Student: What is the target, and where does the binder sit?

Tutor: It is a toxin-activating lysine-acyltransferase from Chitinibacteraceae, or possibly one domain of it. The binder, a nanobody, sits on a surface formed by helices, loops and nearby strands. All structures and binding outcomes here are computed, not measured.

Student: Here is the target: MTLHEAPFSGRIDVSTQIGAIAEVLARNPRYRKFQFAAIEAWLMSPILLGQTKSFFSPTGKPVAFVSWALVNAATEQRLIDDGRYILHPSEWHEGDRLVIMDFCANEGSFRSALRLLRQQHASGTLWPEARSIRSIRRNDDGTLHHVLTWYAASPAARTAPTATSALTLDEAVAS

And the starting nanobody, numbered sequentially rather than by an antibody scheme: DVQLVESGGGLVQPGGSLRLSCAASESNVDDYANAWYRQGPGEQRELVAVIDLRGEPYYADSVKGRFTISRDNAKNMVYLLMSNLRPEDTAVYYCNRNASSPWGQGTQVTVSS

This is the structural model for those sequences.
């Protein structure tokens, strides 16, 4: 599926971004328990910081989005240790460790969105200064399954140790 | 597409003040979150301050109470007002859109007696 990252009419519009993300979430069974109040607790900070991307089908339908936080080491560890931890607004941009907070994809758009993210990262236009890029996969009971490391870190970030038990995103996608 | 140009750096004594400026050429500064970063000699680039889409500022602990990020929509500028400068604030300062735009050349700030 060819995907587009349509700008919101060349300007950032908070309400338009909320609407696109809400449309993606509303059609995804994994988010059927998402409550309207969670927009403030979970989405508002990354939207206001420009730490989201939305993906559209050729017909202009929003089909996927990704959000991330830029945290310090202590906050990353809290996110790993506690699947119910909710970031304070000040924690969404406090460091250089990038954690994928949500990646929601509908209608088979997941691989197409990942391809675009990989291409943009490889070209240096997406997340070039992140020390690490990770996501946290959890089992259905909320326990940690594993930490996924996305892509090679930037040269400045490569001095940080990478956990040997972490599964890279490429390895997870290939399985 | 967006070019961000830093200026206002210089040599200043400890305890002094400087205001850094970030000019945007192709879009309004209030359409994006804006951030200041710095890189000292032999150090990694680190976040200094962020201003979000609603104008709420966030600061690194090392600069809280001394630095102020602000935005002037009429002039299409983002500023970093640095007060009570210390030698450890010596760095090249960069503005960026939350590390999501190309880095400019930066502006040098040197704090020395």
């Amino acid at each position: 599926m060819t995907l587009h990252e349509a700008p919101f009419s060349g300007r950032i519009d908070v309400s338009t971004q909320i609407g696109a993300i809400a449309e993606v979430l509303a059609r995804n069974p994994r988010y059927r328990k998402f409550q309207f109040a969670a927009i403030e607790a979970w989405l508002m900070s990354p939207i206001l910081l420009g730490q989201t991307k939305s993906f559209f089908s050729p017909t202009g339908k929003p089909v996927a989005f990704v959000s991330w936080a830029l945290v310090n080491a202590a906050t990353e560890q809290r996110l790993i240790d506690d699947g119910r931890y909710i970031l304070h607004p000040s924690e969404w941009h406090e460091g250089d460790r990038l954690v994928i907070m949500d990646f929601c994809a509908n209608e088979g758009s997941f691989r197409s969105a990942l391809r675009l993210l990989r291409q943009q990262h490889a070209s240096g236009t997406l997340w070039p200064e992140a020390r690490s890029i990770r996501s946290i996969r959890r089992n259905d009971d909320g326990t940690l399954h594993h930490v996924l490391t996305w892509y090679a870190a930037s040269p400045a970030a490569r001095t940080a140790p990478t956990a040997t038990s972490a599964l890279t995103l490429d390895e997870a996608v290939a399985s | 597409d967006v070019q961000l140009v830093e200026s206002g750096g210089g040599l200043v004594q400890p305890g002094g003040s400087l205001r850094l400026s970030c000019a945007a050429s192709e879009s309004n500064v209030d359409d994006y979150a804006n951030a200041w970063y710095r890189q000292g000699p032999g150090e990694q680039r680190e976040l200094v301050a962020v201003i979000d889409l609603r104008g709420e500022p966030y600061y690194a602990d090392s600069v809280k109470g001394r630095f102020t990020i602000s935005r002037d929509n009429a002039k299409n500028m983002v500023y970093l007002l640095m007060s009570n400068l210390r030698p450890e604030d010596t760095a090249v300062y960069y503005c960026n859109r939350n590390a999501s735009s190309p880095w400019g050349q930066g502006t040098q700030v040197t704090v020395s007696s």

Would swapping it for the A99->S variant, in CDR3, improve predicted binding?

Tutor: Yes, an improvement. Alanine only grazes the target's W127, P128 and E129. Serine hydrogen-bonds to W68 and E129, rests against W68, and makes backbone hydrogen bonds with W127 and E129. The binder's S101 also gains a backbone bond with target T125. A small hydroxyl seems to suit this polar niche. This variant becomes the parent sequence.

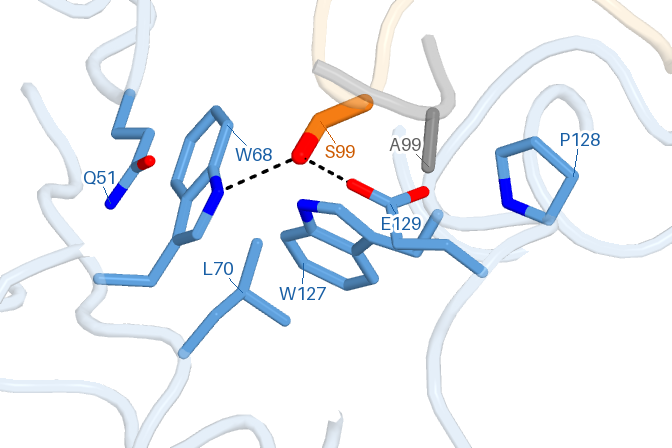
A99->S near target W68, W127 and E129, with the old side chain gray, the new one orange and target residues blue. Throughout, dashed lines are the polar contacts of just the one model drawn; only those that persist from model to model count as bonds in the text.

Student: Assume N98->D is introduced next door. Is binding predicted to drop?

Tutor: No, it's predicted to stay about level, so the parent sequence stands. Asparagine hydrogen-bonds to target Q51, H93 and the L49 backbone, whereas aspartate merely brushes R11, L49 and G50. The binder also loses backbone bonds from S99 and S101, while its Y58 gains contact with target P89. Asparagine's bonds apparently add little overall.

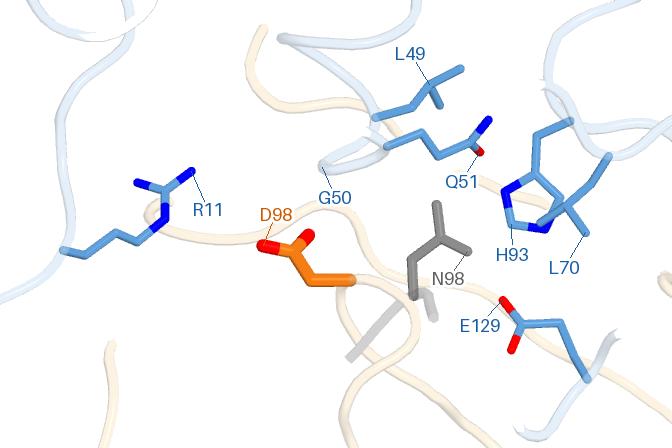
N98->D near target L49, Q51 and H93.

Student: Sort Y58->L, in CDR2, into one of three bins: stronger binder, weaker binder or no change.

Tutor: A predicted weaker binder. Tyrosine lies against target L49 and S90, but leucine finds no lasting contact, and the binder's S101 loses its bond to T125. Leucine probably lacks the ring's reach and flat face.

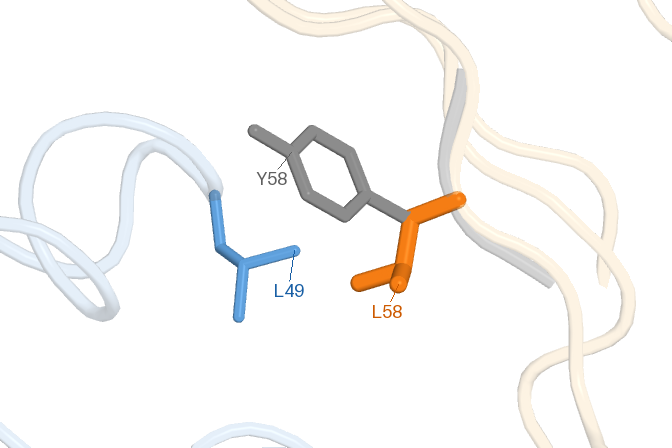
Y58->L near target L49, with the old binder laid onto the new pose.

Student: Would trading the parent sequence for S99->E help?

Tutor: No, a predicted setback. Serine bonds with target W68, W127 and E129, while the glutamate variant has no reliable modelled placement. A longer side chain may not fit, and its charge could repel E129.

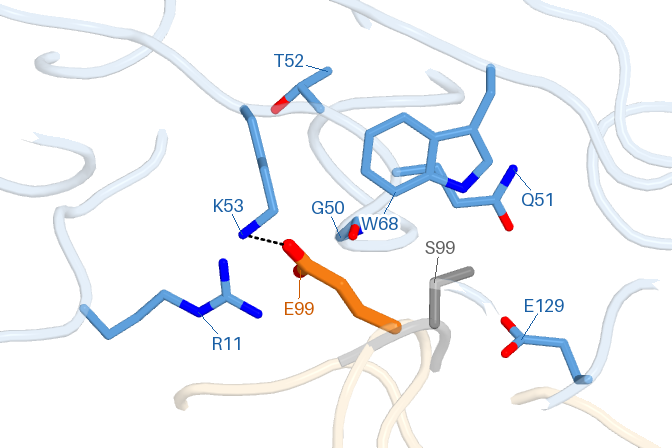
S99->E near target Q51, K53, W68 and E129.

Student: With L53->K in CDR2, is binding predicted to drop?

Tutor: Yes, it is. Lysine keeps leucine's packing and backbone bond with target L48, and adds a hydrogen bond to the I47 backbone. However, the binder's S99 loses its hold on W68 and W127. A local gain can evidently come with losses elsewhere.

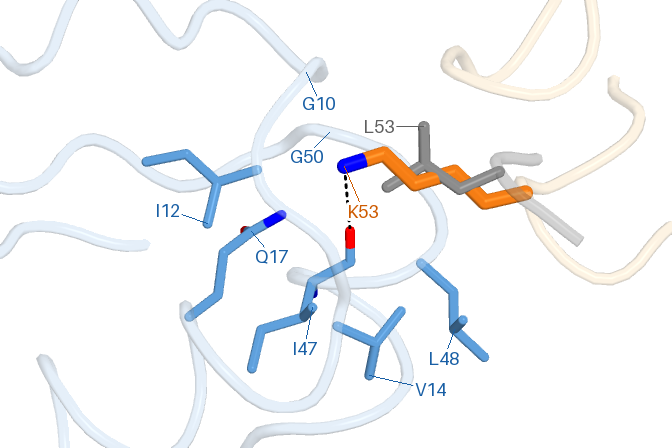
L53->K near target V14, I47 and L48.

Student: Which bin does N98->P belong in: stronger, weaker or unchanged?

Tutor: Stronger, by a large predicted margin. Proline gives up asparagine's hydrogen bonds to target L49, Q51 and H93 and simply nestles against H93. The binder's Y58 picks up P89 and its S101 releases T125, but both also happen with aspartate, so they hardly explain the gain. Proline's ring may hold CDR3 in a favorable shape. The parent sequence now carries S99 and P98.

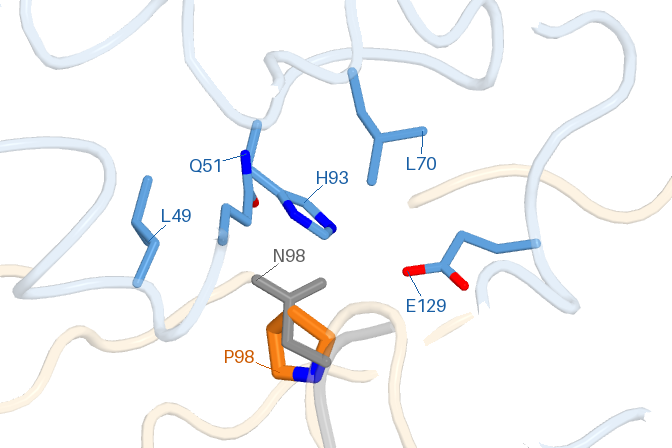
N98->P near target L49, Q51 and H93.

Student: Would moving on to P98->L be an improvement?

Tutor: No, a large predicted setback. Proline sits against target H93, but with leucine no convincing complex emerges. Being nonpolar seems insufficient here, and proline's compactness or rigidity probably matters.

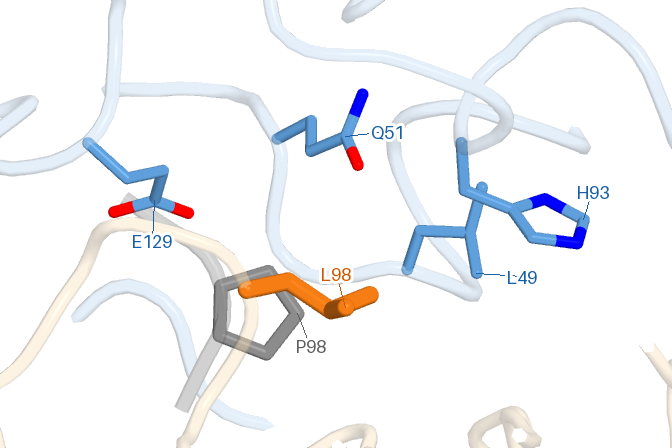
P98->L near target Q51, H93 and E129.

Student: Suppose D30->R goes into CDR1. Does predicted binding fall?

Tutor: No, it stays about level. Aspartate has no stable contact, and arginine only skims target I12. Even a charge reversal seems to matter little at this fringe, and D30 stays.

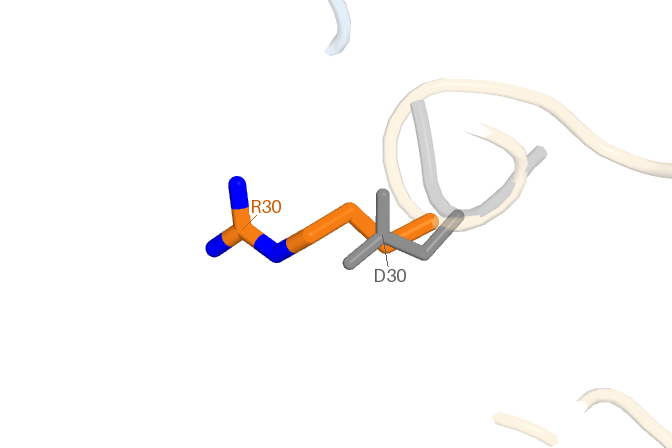
D30->R, with no target residue close enough to draw.

Student: How would you bin Y58->E?

Tutor: As a much weaker binder in the predictions. Tyrosine now leans on target P89 and S90. Glutamate holds neither, and the binder's D52 loses contact with target L49. As with leucine, removing the ring seems costly, and a charged replacement may suit this surface even less.

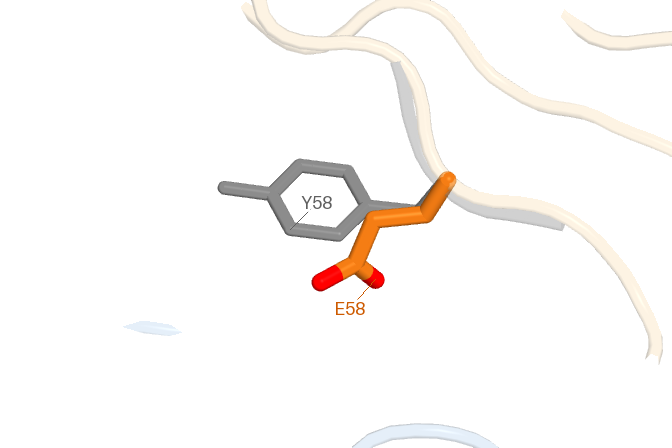
Y58->E, with the old binder laid onto the new pose and no target residue close enough to draw.

Student: Would the L53->H variant improve on the parent sequence?

Tutor: No, a major predicted setback. Leucine lies against target L48 and bonds with its backbone, whereas the histidine variant has no trustworthy placement. A polar ring is plausibly a poor partner for this greasy patch.

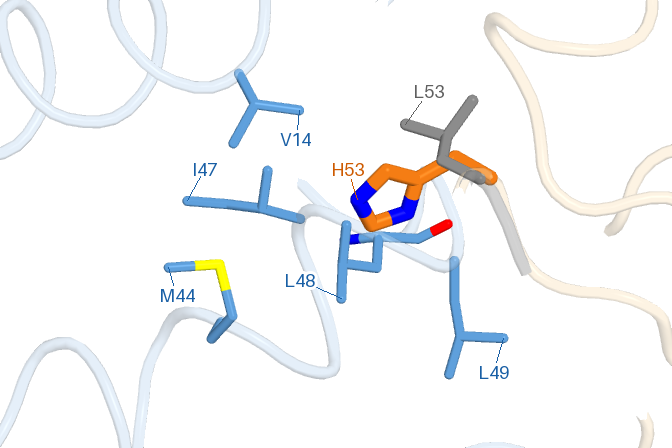
L53->H near target V14, I47 and L48, with the variant laid onto the parent sequence's pose.

Student: Assume L53->N instead. Is binding predicted to drop?

Tutor: Yes, sharply. Again no dependable arrangement replaces leucine's hold on target L48. Asparagine is close to leucine in size, which points to polarity as the problem. Lysine may stay docked because its long hydrocarbon stem can still cover L48.

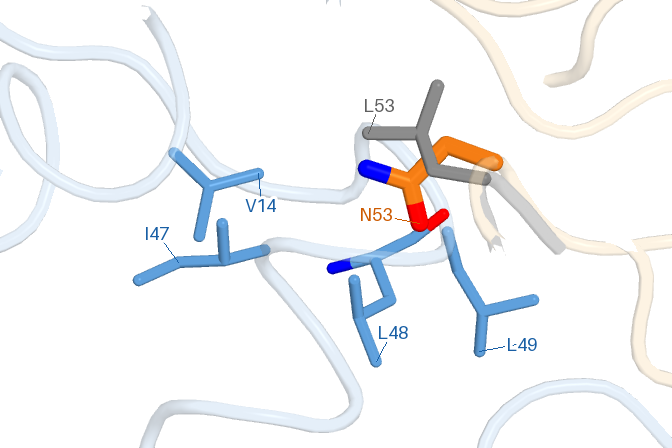
L53->N near target V14, L48 and L49, with the variant laid onto the parent sequence's pose.

Student: And L53->F: stronger, weaker or no change?

Tutor: Predicted weaker, though less so than histidine or asparagine. Phenylalanine preserves both the packing and the backbone bond with target L48, and also reaches V14. The contacts don't explain the decline, though leucine's shape may simply fit better.

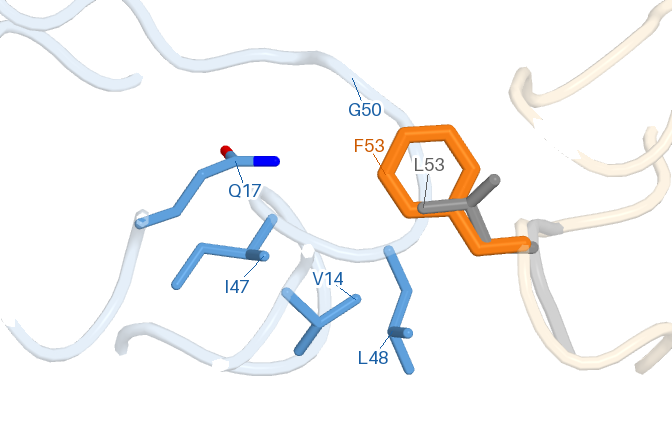
L53->F near target V14, I47 and L48.

Student: Would switching to S99->R improve our binder?

Tutor: No, a large predicted setback. Serine's network with target W68, W127 and E129 gives way to an uncertain placement. Since long side chains of either charge do poorly while alanine is accommodated, limited room is the likelier cause.

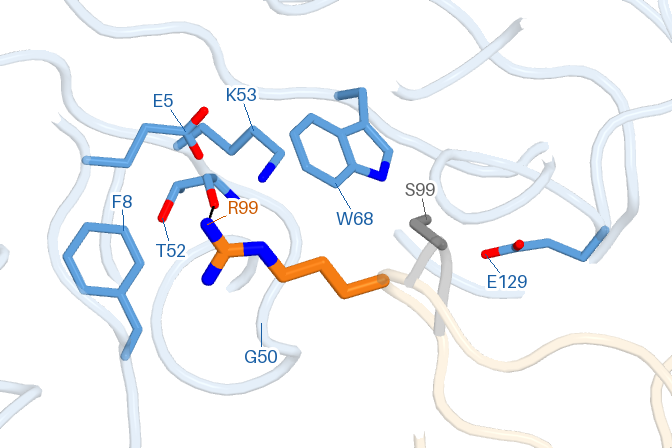
S99->R near target K53, W68 and E129.

Student: If S101->G is introduced in CDR3, is binding predicted to drop?

Tutor: No, it's predicted to rise. In this parent sequence, serine only lightly touches target T125 and P128. Glycine restores the backbone hydrogen bond with T125, perhaps because its flexibility lets the loop settle closer. G101 joins the parent sequence.

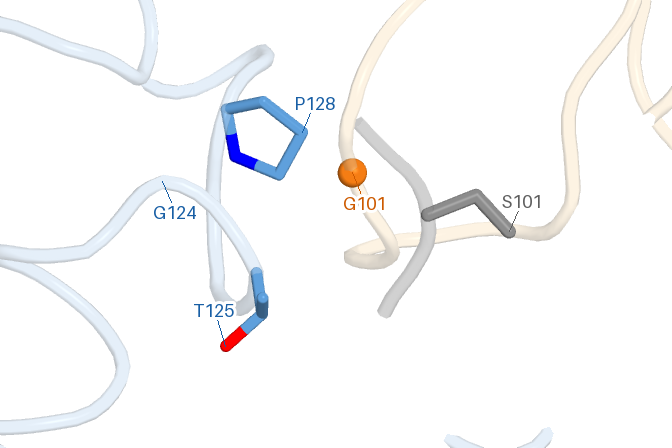
S101->G near target G124, T125 and P128.

Student: Which bin for its neighbor, P102->S?

Tutor: A much weaker predicted binder. Proline just grazes target G124, and serine makes no persistent contact. So small a contact change can't account for the loss. Proline may instead brace the end of CDR3.

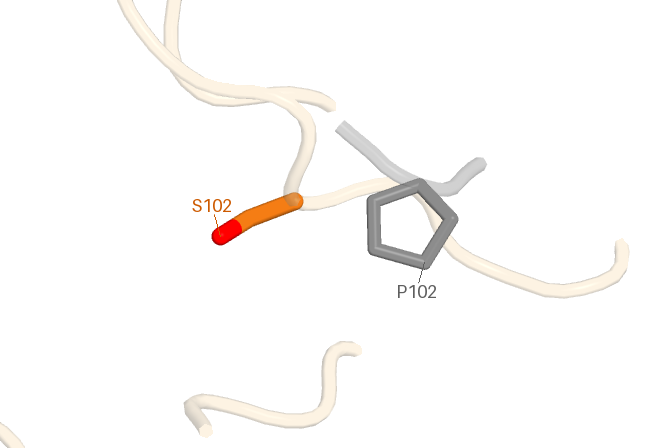
P102->S, with the old binder laid onto the new pose and no target residue close enough to draw.

Student: Which design comes out best overall?

Tutor: The one carrying N98->P, A99->S and S101->G. Its modelled interface is confident, and it is predicted to bind far better than the start: DVQLVESGGGLVQPGGSLRLSCAASESNVDDYANAWYRQGPGEQRELVAVIDLRGEPYYADSVKGRFTISRDNAKNMVYLLMSNLRPEDTAVYYCNRPSSGPWGQGTQVTVSS

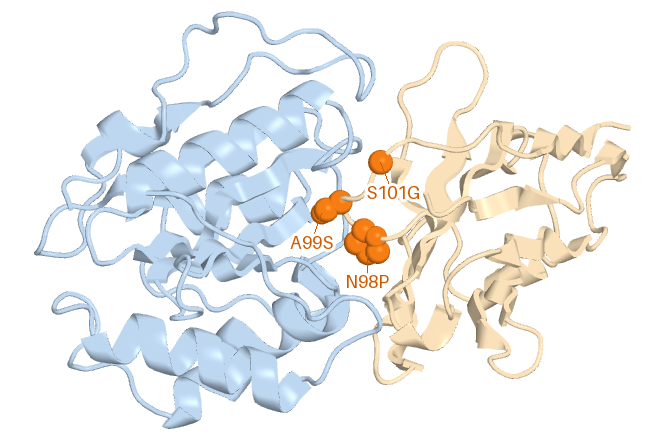
The final complex, with the target pale blue, the binder pale orange and side chains that differ from the start as orange spheres.

Student: So what does this target want from a binder?

Tutor: The predictions favor a compact, carefully shaped CDR3: proline at 98 against target Q51 and H93, serine at 99 bonding with W68, W127 and E129, glycine at 101 for a backbone bond to T125, and proline kept at 102. In CDR2 they favor leucine at 53 on target L48 and tyrosine at 58 on P89 and S90.

The binder's framework also takes part, with Y37 and L47 at target H93, Q44 at R131 and W103 at P128 and E129, though no mutation tests these. Position 30 appears tolerant. The predictions argue against long charged side chains at 99, leucine at 98, polar or aromatic replacements at 53, and giving up the ring at 58 or 102.